Side-chain replacements in a minibinder against a WYL domain-containing protein

The starting design was a 93-residue minibinder directed at a WYL domain-containing protein from Bacillota. All structures and outcomes here were computed, so every statement about binding is a prediction and none is a measurement.

Target sequence: MLFSFESKHNGYRYEFSPYALIWSQDYYYAVGWSEKHSKLAQFRVDRMTTVELLVQGAIPAQGFDPAVYVHQVFGMFGSDIRRITLLCENSTMRSVVDRFGEEVKTEIVDGEHFQATVDVAPSPPFFAWVFTFGGKIRITEPEEIAVKMREMAKWLQ

Starting binder sequence: SIKIPVLNLDGELTDDDIKSMKEKIEEFEKSDYSSREAIQEALALLLYFIIKLIIIYKKNKNISRKKRKKFHKQFREFIKRLQSIYLKAEKNQ

Here is the predicted structure of the unmutated complex.
């Protein structure tokens, strides 16, 4: 069976053999084989209109691994929740509580800082939220996430 | 074969819609698969159903923050269960 849909983005009608649905970078993607273009393709579900199921034969998935595809195509593990430690200036407490709720685990670090422990996907929207504080909130753990944030900050300069 | 209900894409996502999706996934998880092609056809129908539910979910901007978090969690659980069905089919090859 094939999926057929019209894209809100460009009005173009697509057909593909569906293999998986993925959540990554705050969007749902349908992943499958585009016979017209002879390749794997991904389509944002929120851009789909007029979704139809066609009885025409589909191309079976061969060698497709959803976990590998997400890593290779999106550059991060989409739905993975990580425990992340934030070093925060005291003035940001309201913003941290507004984002993560009253239950967020916090500890006083010194007279000017507190530490927050949050369970969150380290996605582009999360990094964007951290950037809005202009350095008053910093990722300290895990190290690989902290490094990624510092690298992204260098690109903005 | 799996029957997908007719959905109003301009309507609201209901708890009955979510319950229906959950029941169809459970039915498929418990089935003995006769062939890889049969598994892939059932998977395509389930993917079709969940995609239509997600479209309804994203179109409705009046969903409360609490209800939005609930539906998002359920969709992610459905995605993981569908991936497990796929991986089981690969193992039986």

The binder rested its second and third helices against the target's strands and nearby loops. From helix 2, Leu47, Tyr48, Ile50, Ile51 and Ile54 covered a largely nonpolar surface that included target Phe3, Pro18, Leu21, Tyr28, Val45 and Val51, while Lys58 lay against target Asp46. From helix 3, His72, Phe75, Arg76 and Ile79 gathered around target Trp23 and Tyr28. Binder Arg36, Gln40 and Tyr86 met the target loop containing Pro60 and Ala61. Each variant was built on the best design so far, called the working design, and compared with it.

The first variant combined Ile54Leu and Tyr86Trp, and in the model it appeared to enhance binding. Leu54 kept the isoleucine's contacts with target Tyr28 and Val45 and also reached Leu21. On helix 3, Tyr86 had rested on target Ala61, whereas Trp86 lay against Phe64 and Pro66. A broad indole ring suits aromatic and proline surfaces, and leucine's different branching may have fitted its site better, though the credit could not be divided. Both replacements were carried forward.

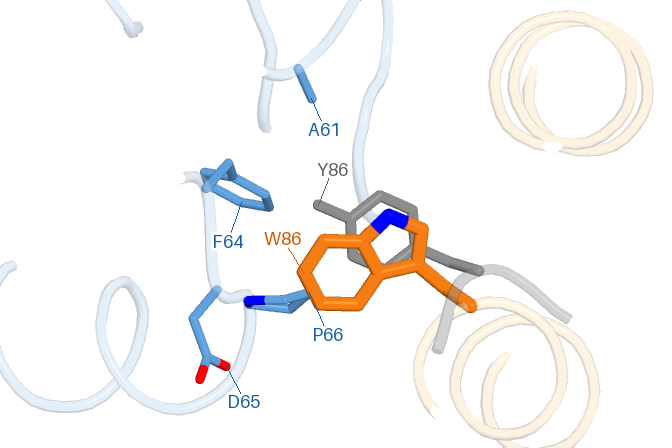
Tyr86Trp beside target Ala61, Phe64, Asp65 and Pro66, with the old side chain in gray, the new one in orange and target residues in blue. Each close-up shows one of several predicted models, with close polar atoms joined by dashes; some don't hold up in repeat predictions, and the text doesn't count them.

Calculations indicated that Ala44Trp with Trp86Tyr strongly disfavored complex formation. Ala44, on helix 2, had touched target Pro18. The tryptophan spread over Met1, Pro18 and the Ala58 to Pro60 stretch, and hydrogen-bonded to the Pro18 backbone. Tyr86 met target Ala61 and Phe64 but lost Pro66. The added contacts did not account for the result; crowding at position 44 or the smaller ring at 86 may have been responsible. Neither replacement was kept.

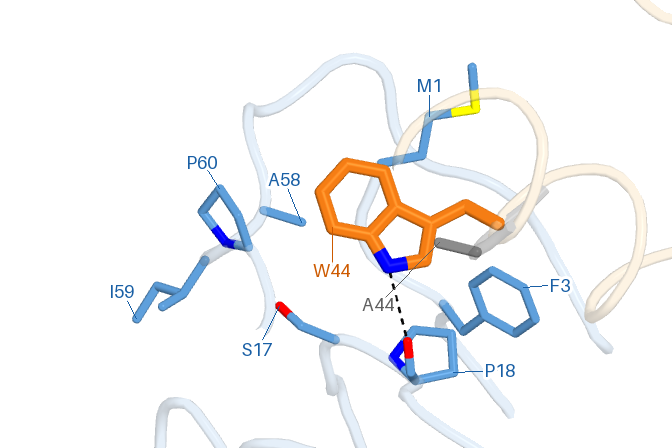
Ala44Trp among target Met1, Phe3, Pro18, Ala58, Ile59 and Pro60.

Lys58Arg with Arg76Glu left the binder's predicted hold much looser. Lys58 had packed against target Asp46, which the arginine only grazed despite keeping the positive charge. Arg76 had lain on target Trp23, and the shorter glutamate scarcely reached it or Tyr28. Arginine's long, cationic side chain suits an aromatic face, so its removal was a plausible cost. The working design stood.

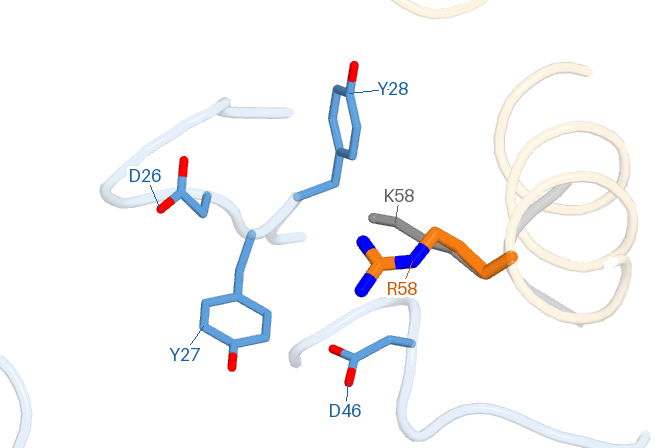
Lys58Arg near target Asp26, Tyr27, Tyr28 and Asp46.

For the variant with Leu43Val and Leu87Ser, predicted affinity rose. Leu43, on helix 2, had only brushed target Tyr19, and the valine made no lasting contact. Leu87, on helix 3, had been out of steady contact, but Ser87 hydrogen-bonded to target Asp65. A small hydroxyl donor is a natural partner for a carboxylate and may explain the gain. Binder Arg36 also recovered a hydrogen bond to the target's Ala61 backbone, and Glu37 and Gln83 picked up target Pro60 and Pro66, respectively. This variant became the working design.

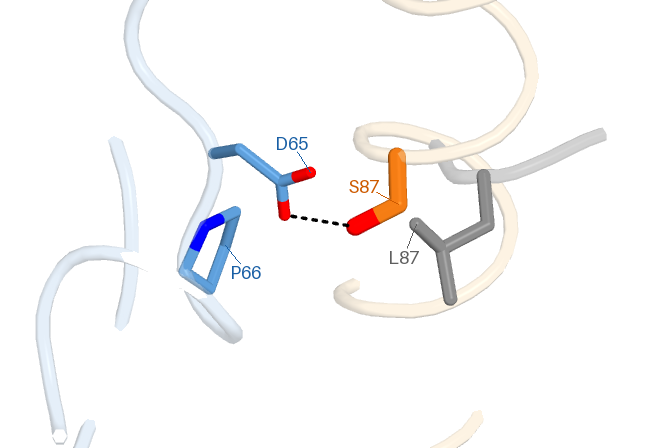
Leu87Ser beside target Asp65 and Pro66.

The variant carrying Glu41Trp and Glu90Val was predicted to bind less well. Glu41, on helix 2, had hydrogen-bonded to the backbone of target Ala58. Trp41 gave up that bond while spreading over Leu2, Val55 and Gly57 to Ile59. On helix 3, Val90 hardly reached the target Phe64 on which Glu90 had rested. Binder Arg36 and Gln40 also lost their bonds to the Ala61 backbone, suggesting that extra bulk was a poor trade for polar contacts along this loop. The pair was dropped.

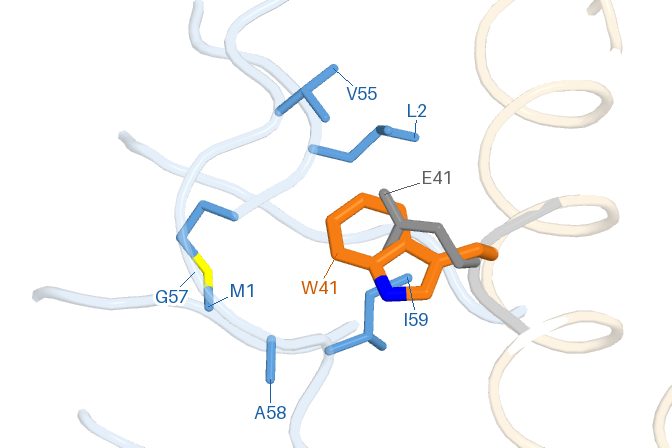
Glu41Trp with target Met1, Leu2, Val55, Gly57, Ala58 and Ile59.

Judged against the working design, the Ile51Tyr and Lys52Met variant had a far looser computed hold. Ile51 had sat among target Phe3, Leu21 and Val45. The tyrosine kept Phe3 but met Leu53 in place of the others, and the binder adopted a different pose. Lys52 had been marginal, near target Val51, and Met52 had no stable partner. The likelier cause was a long, polar-tipped ring in a site fitted to a compact aliphatic group. Both were discarded.

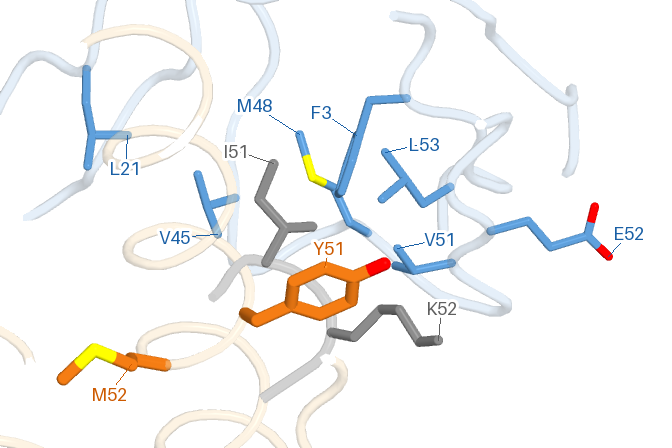
Ile51Tyr and Lys52Met with target Phe3, Leu21, Val45, Val51 and Leu53.

Modeled together, Ile51Ala and Trp86Tyr appeared to impair binding severely. Ala51 abandoned target Phe3, Leu21 and Val45 and touched only Val51. In the working design, Trp86 had come to contact target Tyr19, Ala61, Phe64 and Pro66 and to hydrogen-bond to the Phe64 backbone; tyrosine retained only Ala61 and Pro66. The pose shifted, probably because both sites were underfilled, and the working design was retained.

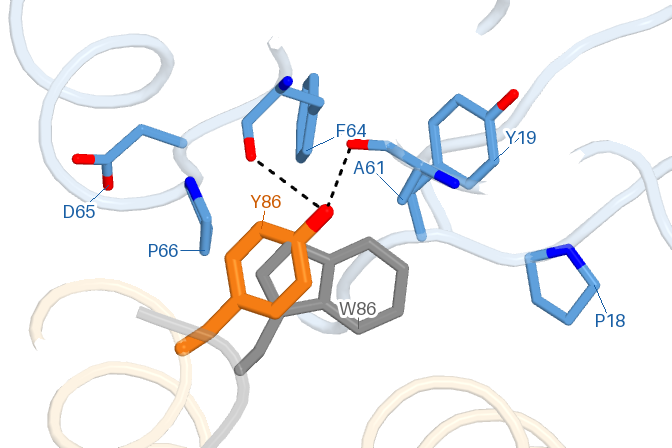
Trp86Tyr with target Tyr19, Ala61, Phe64, Asp65 and Pro66.

Calculations indicated that Glu41Asp with Glu90Leu disfavored the complex. Aspartate kept the charge but, being a methylene shorter, lost the backbone bond to target Ala58 and hardly reached that residue. Leu90 settled on target Asp65 instead of Phe64, putting a nonpolar group beside an acid. The contacts of binder Arg36 and Glu37 with the loop also lapsed. Reach seemed to matter at position 41, and neither replacement was adopted.

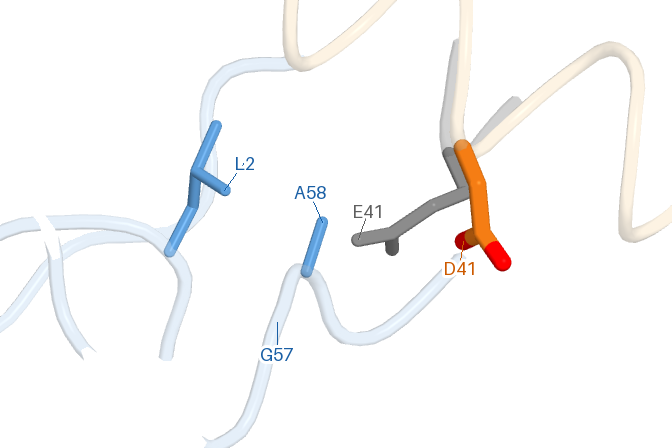
Glu41Asp near target Leu2, Gly57 and Ala58.

Lys58Tyr with His72Trp left the modeled hold far looser. Tyr58 kept contact with target Asp46 and added Val45. His72 had packed against target Trp23 and Tyr28 and hydrogen-bonded to Tyr28, whereas Trp72 kept only the packing on Tyr28. The compact imidazole seemed to offer a fit and bonding geometry that the larger ring could not, although the tyrosine may have contributed to the decline. The working design was unchanged.

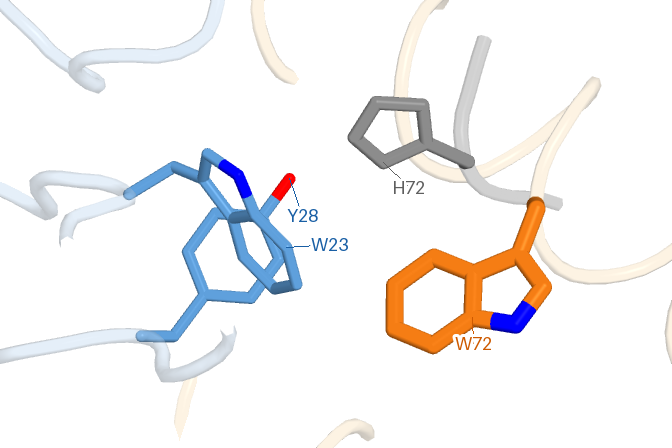
His72Trp beside target Trp23 and Tyr28.

With Ile50Gln and Leu54Asn, predicted affinity fell sharply. Gln50 left the isoleucine's partner, target Leu21, for Tyr28 and Val45. Asn54 lost the leucine's packing on Leu21, Tyr28 and Val45, staying only at the fringe of Val45 and Asp46, and the pose shifted. Amides give up water at a cost that a nonpolar patch can hardly repay, which probably explained the loss. Both were set aside.

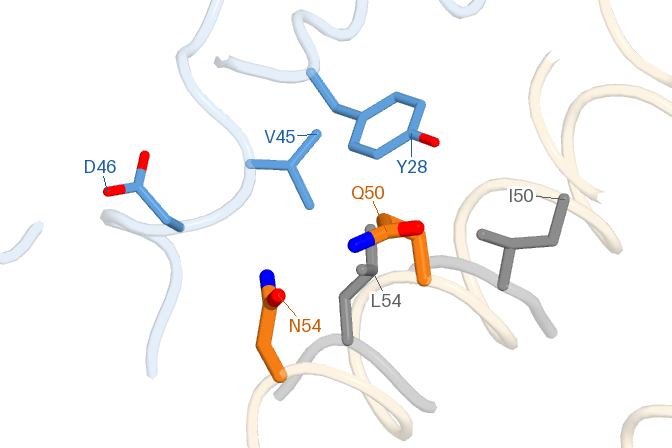
Leu54Asn and Ile50Gln with target Tyr28, Val45 and Asp46, the old binder laid onto the new pose.

The variant with Lys58Leu and Lys91Met was expected to bind about as well as the working design. Leu58 still lay on target Asp46 and added Val45. Lys91 had only skirted target Asp65, and Met91 made no persistent contact. Neither positive charge appeared essential, despite the nearby acids, though new nonpolar packing may have offset a small loss. With no gain, the lysines stayed.

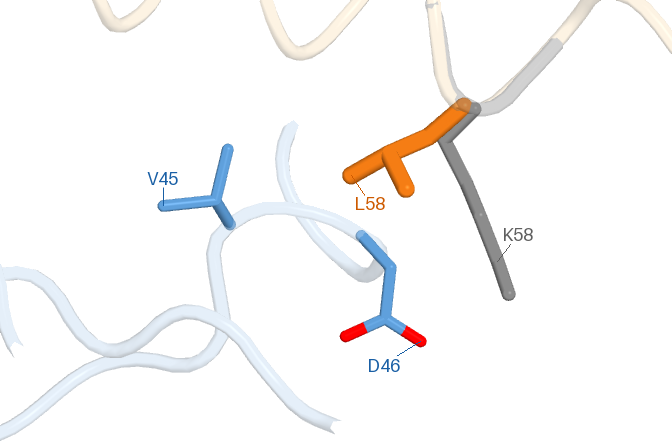
Lys58Leu beside target Val45 and Asp46.

Against the working design, the predicted hold of the Glu37Phe and Tyr48Phe variant was looser. Phe37 met target Ala58, whereas the glutamate had lain on Pro60. Phe48 preserved the tyrosine's contacts with target Phe3, Val51 and Leu53 and added Glu52. Binder Gln40 and Glu41, however, lost their hydrogen bonds to the loop backbone. That pointed to a disturbance around position 37, without excluding a role for the missing hydroxyl at 48. The pair was not kept.

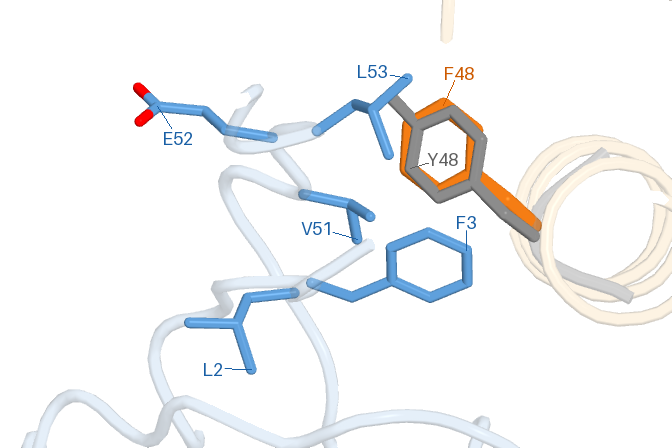
Tyr48Phe with target Leu2, Phe3, Val51, Glu52 and Leu53.

In the model, Glu41Leu with Leu47Tyr appeared to impair binding greatly. Leu41 lost the glutamate's bond to target Ala58 and found no other partner. Leu47 had lain along the target strand from Pro18 to Leu21. In a different pose, Tyr47 met Met1, Phe3 and Pro18 and hydrogen-bonded to the Met1 backbone. The ring may have been too large for the leucine's place on the strand. The working design remained.

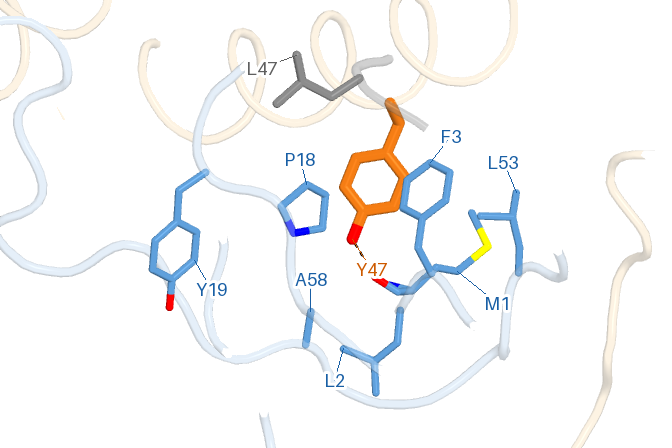
Leu47Tyr with target Met1, Phe3, Pro18, Tyr19 and Leu53.

Calculations indicated that Tyr48Lys with Phe75Ile strongly disfavored complex formation. Lys48 still reached target Phe3 and Leu53 but lost Val51, while Ile75 packed on Tyr28, which Phe75 by then only brushed. Binder Lys58 also came near the like-charged target Lys8, and Glu41 lost its backbone bond. A flexible, charged chain was probably a poor substitute for a ring on this nonpolar surface. Neither replacement was retained.

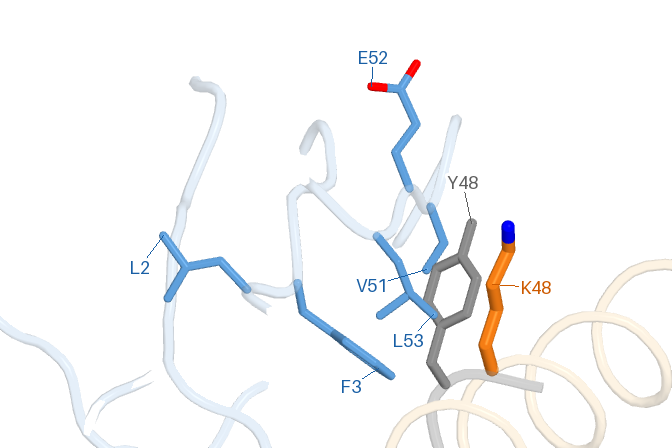
Tyr48Lys with target Leu2, Phe3, Val51, Glu52 and Leu53.

Leu54Arg with Trp86Tyr left the predicted hold much looser. The binder took a different pose, in which Arg54 hydrogen-bonded to the target's Pro18 backbone instead of covering Leu21, Tyr28 and Val45. Tyr86 lay far from the tryptophan's site around Phe64, touching target Val51 and bonding to the Thr50 backbone. A charge at position 54 was probably hard to bury in the original arrangement. This variant was set aside.

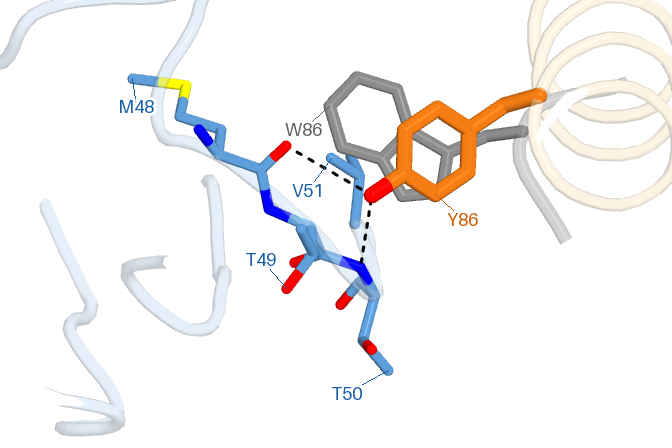
Trp86Tyr near target Met48, Thr49, Thr50 and Val51, the old binder laid onto the new pose.

The best design overall carried Leu43Val, Ile54Leu, Tyr86Trp and Leu87Ser. It was predicted to bind far better than the start, with a confidently modeled interface.

Final binder sequence: SIKIPVLNLDGELTDDDIKSMKEKIEEFEKSDYSSREAIQEAVALLLYFIIKLLIIYKKNKNISRKKRKKFHKQFREFIKRLQSIWSKAEKNQ

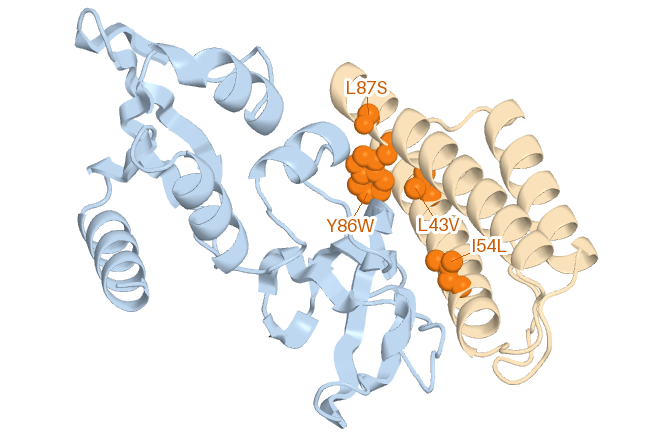
The whole final complex, with the target in pale blue, the binder in pale orange and the side chains that differ from the start as orange spheres.

Since replacements always came in pairs, preferences at single positions remained inferences. The predictions favored an aliphatic core of binder Leu47, Ile50, Ile51 and Leu54 over target Phe3, the Pro18 to Leu21 strand, Tyr28 and Val45, with an aromatic ring at 48 beside it. On helix 3 they favored His72 and Arg76 against target Trp23 and Tyr28, tryptophan at 86 against Phe64 and Pro66, and a small hydrogen-bond donor at 87 for Asp65. Along the target's Ala58 to Ala61 loop, they favored polar side chains long enough to reach the backbone, as binder Arg36, Gln40 and Glu41 did. Position 58 tolerated leucine as well as lysine. The predictions argued against polar, charged, oversized or undersized residues in the core, tyrosine at 86, and large rings at 37, 41 or 44, even where these touched more of the target.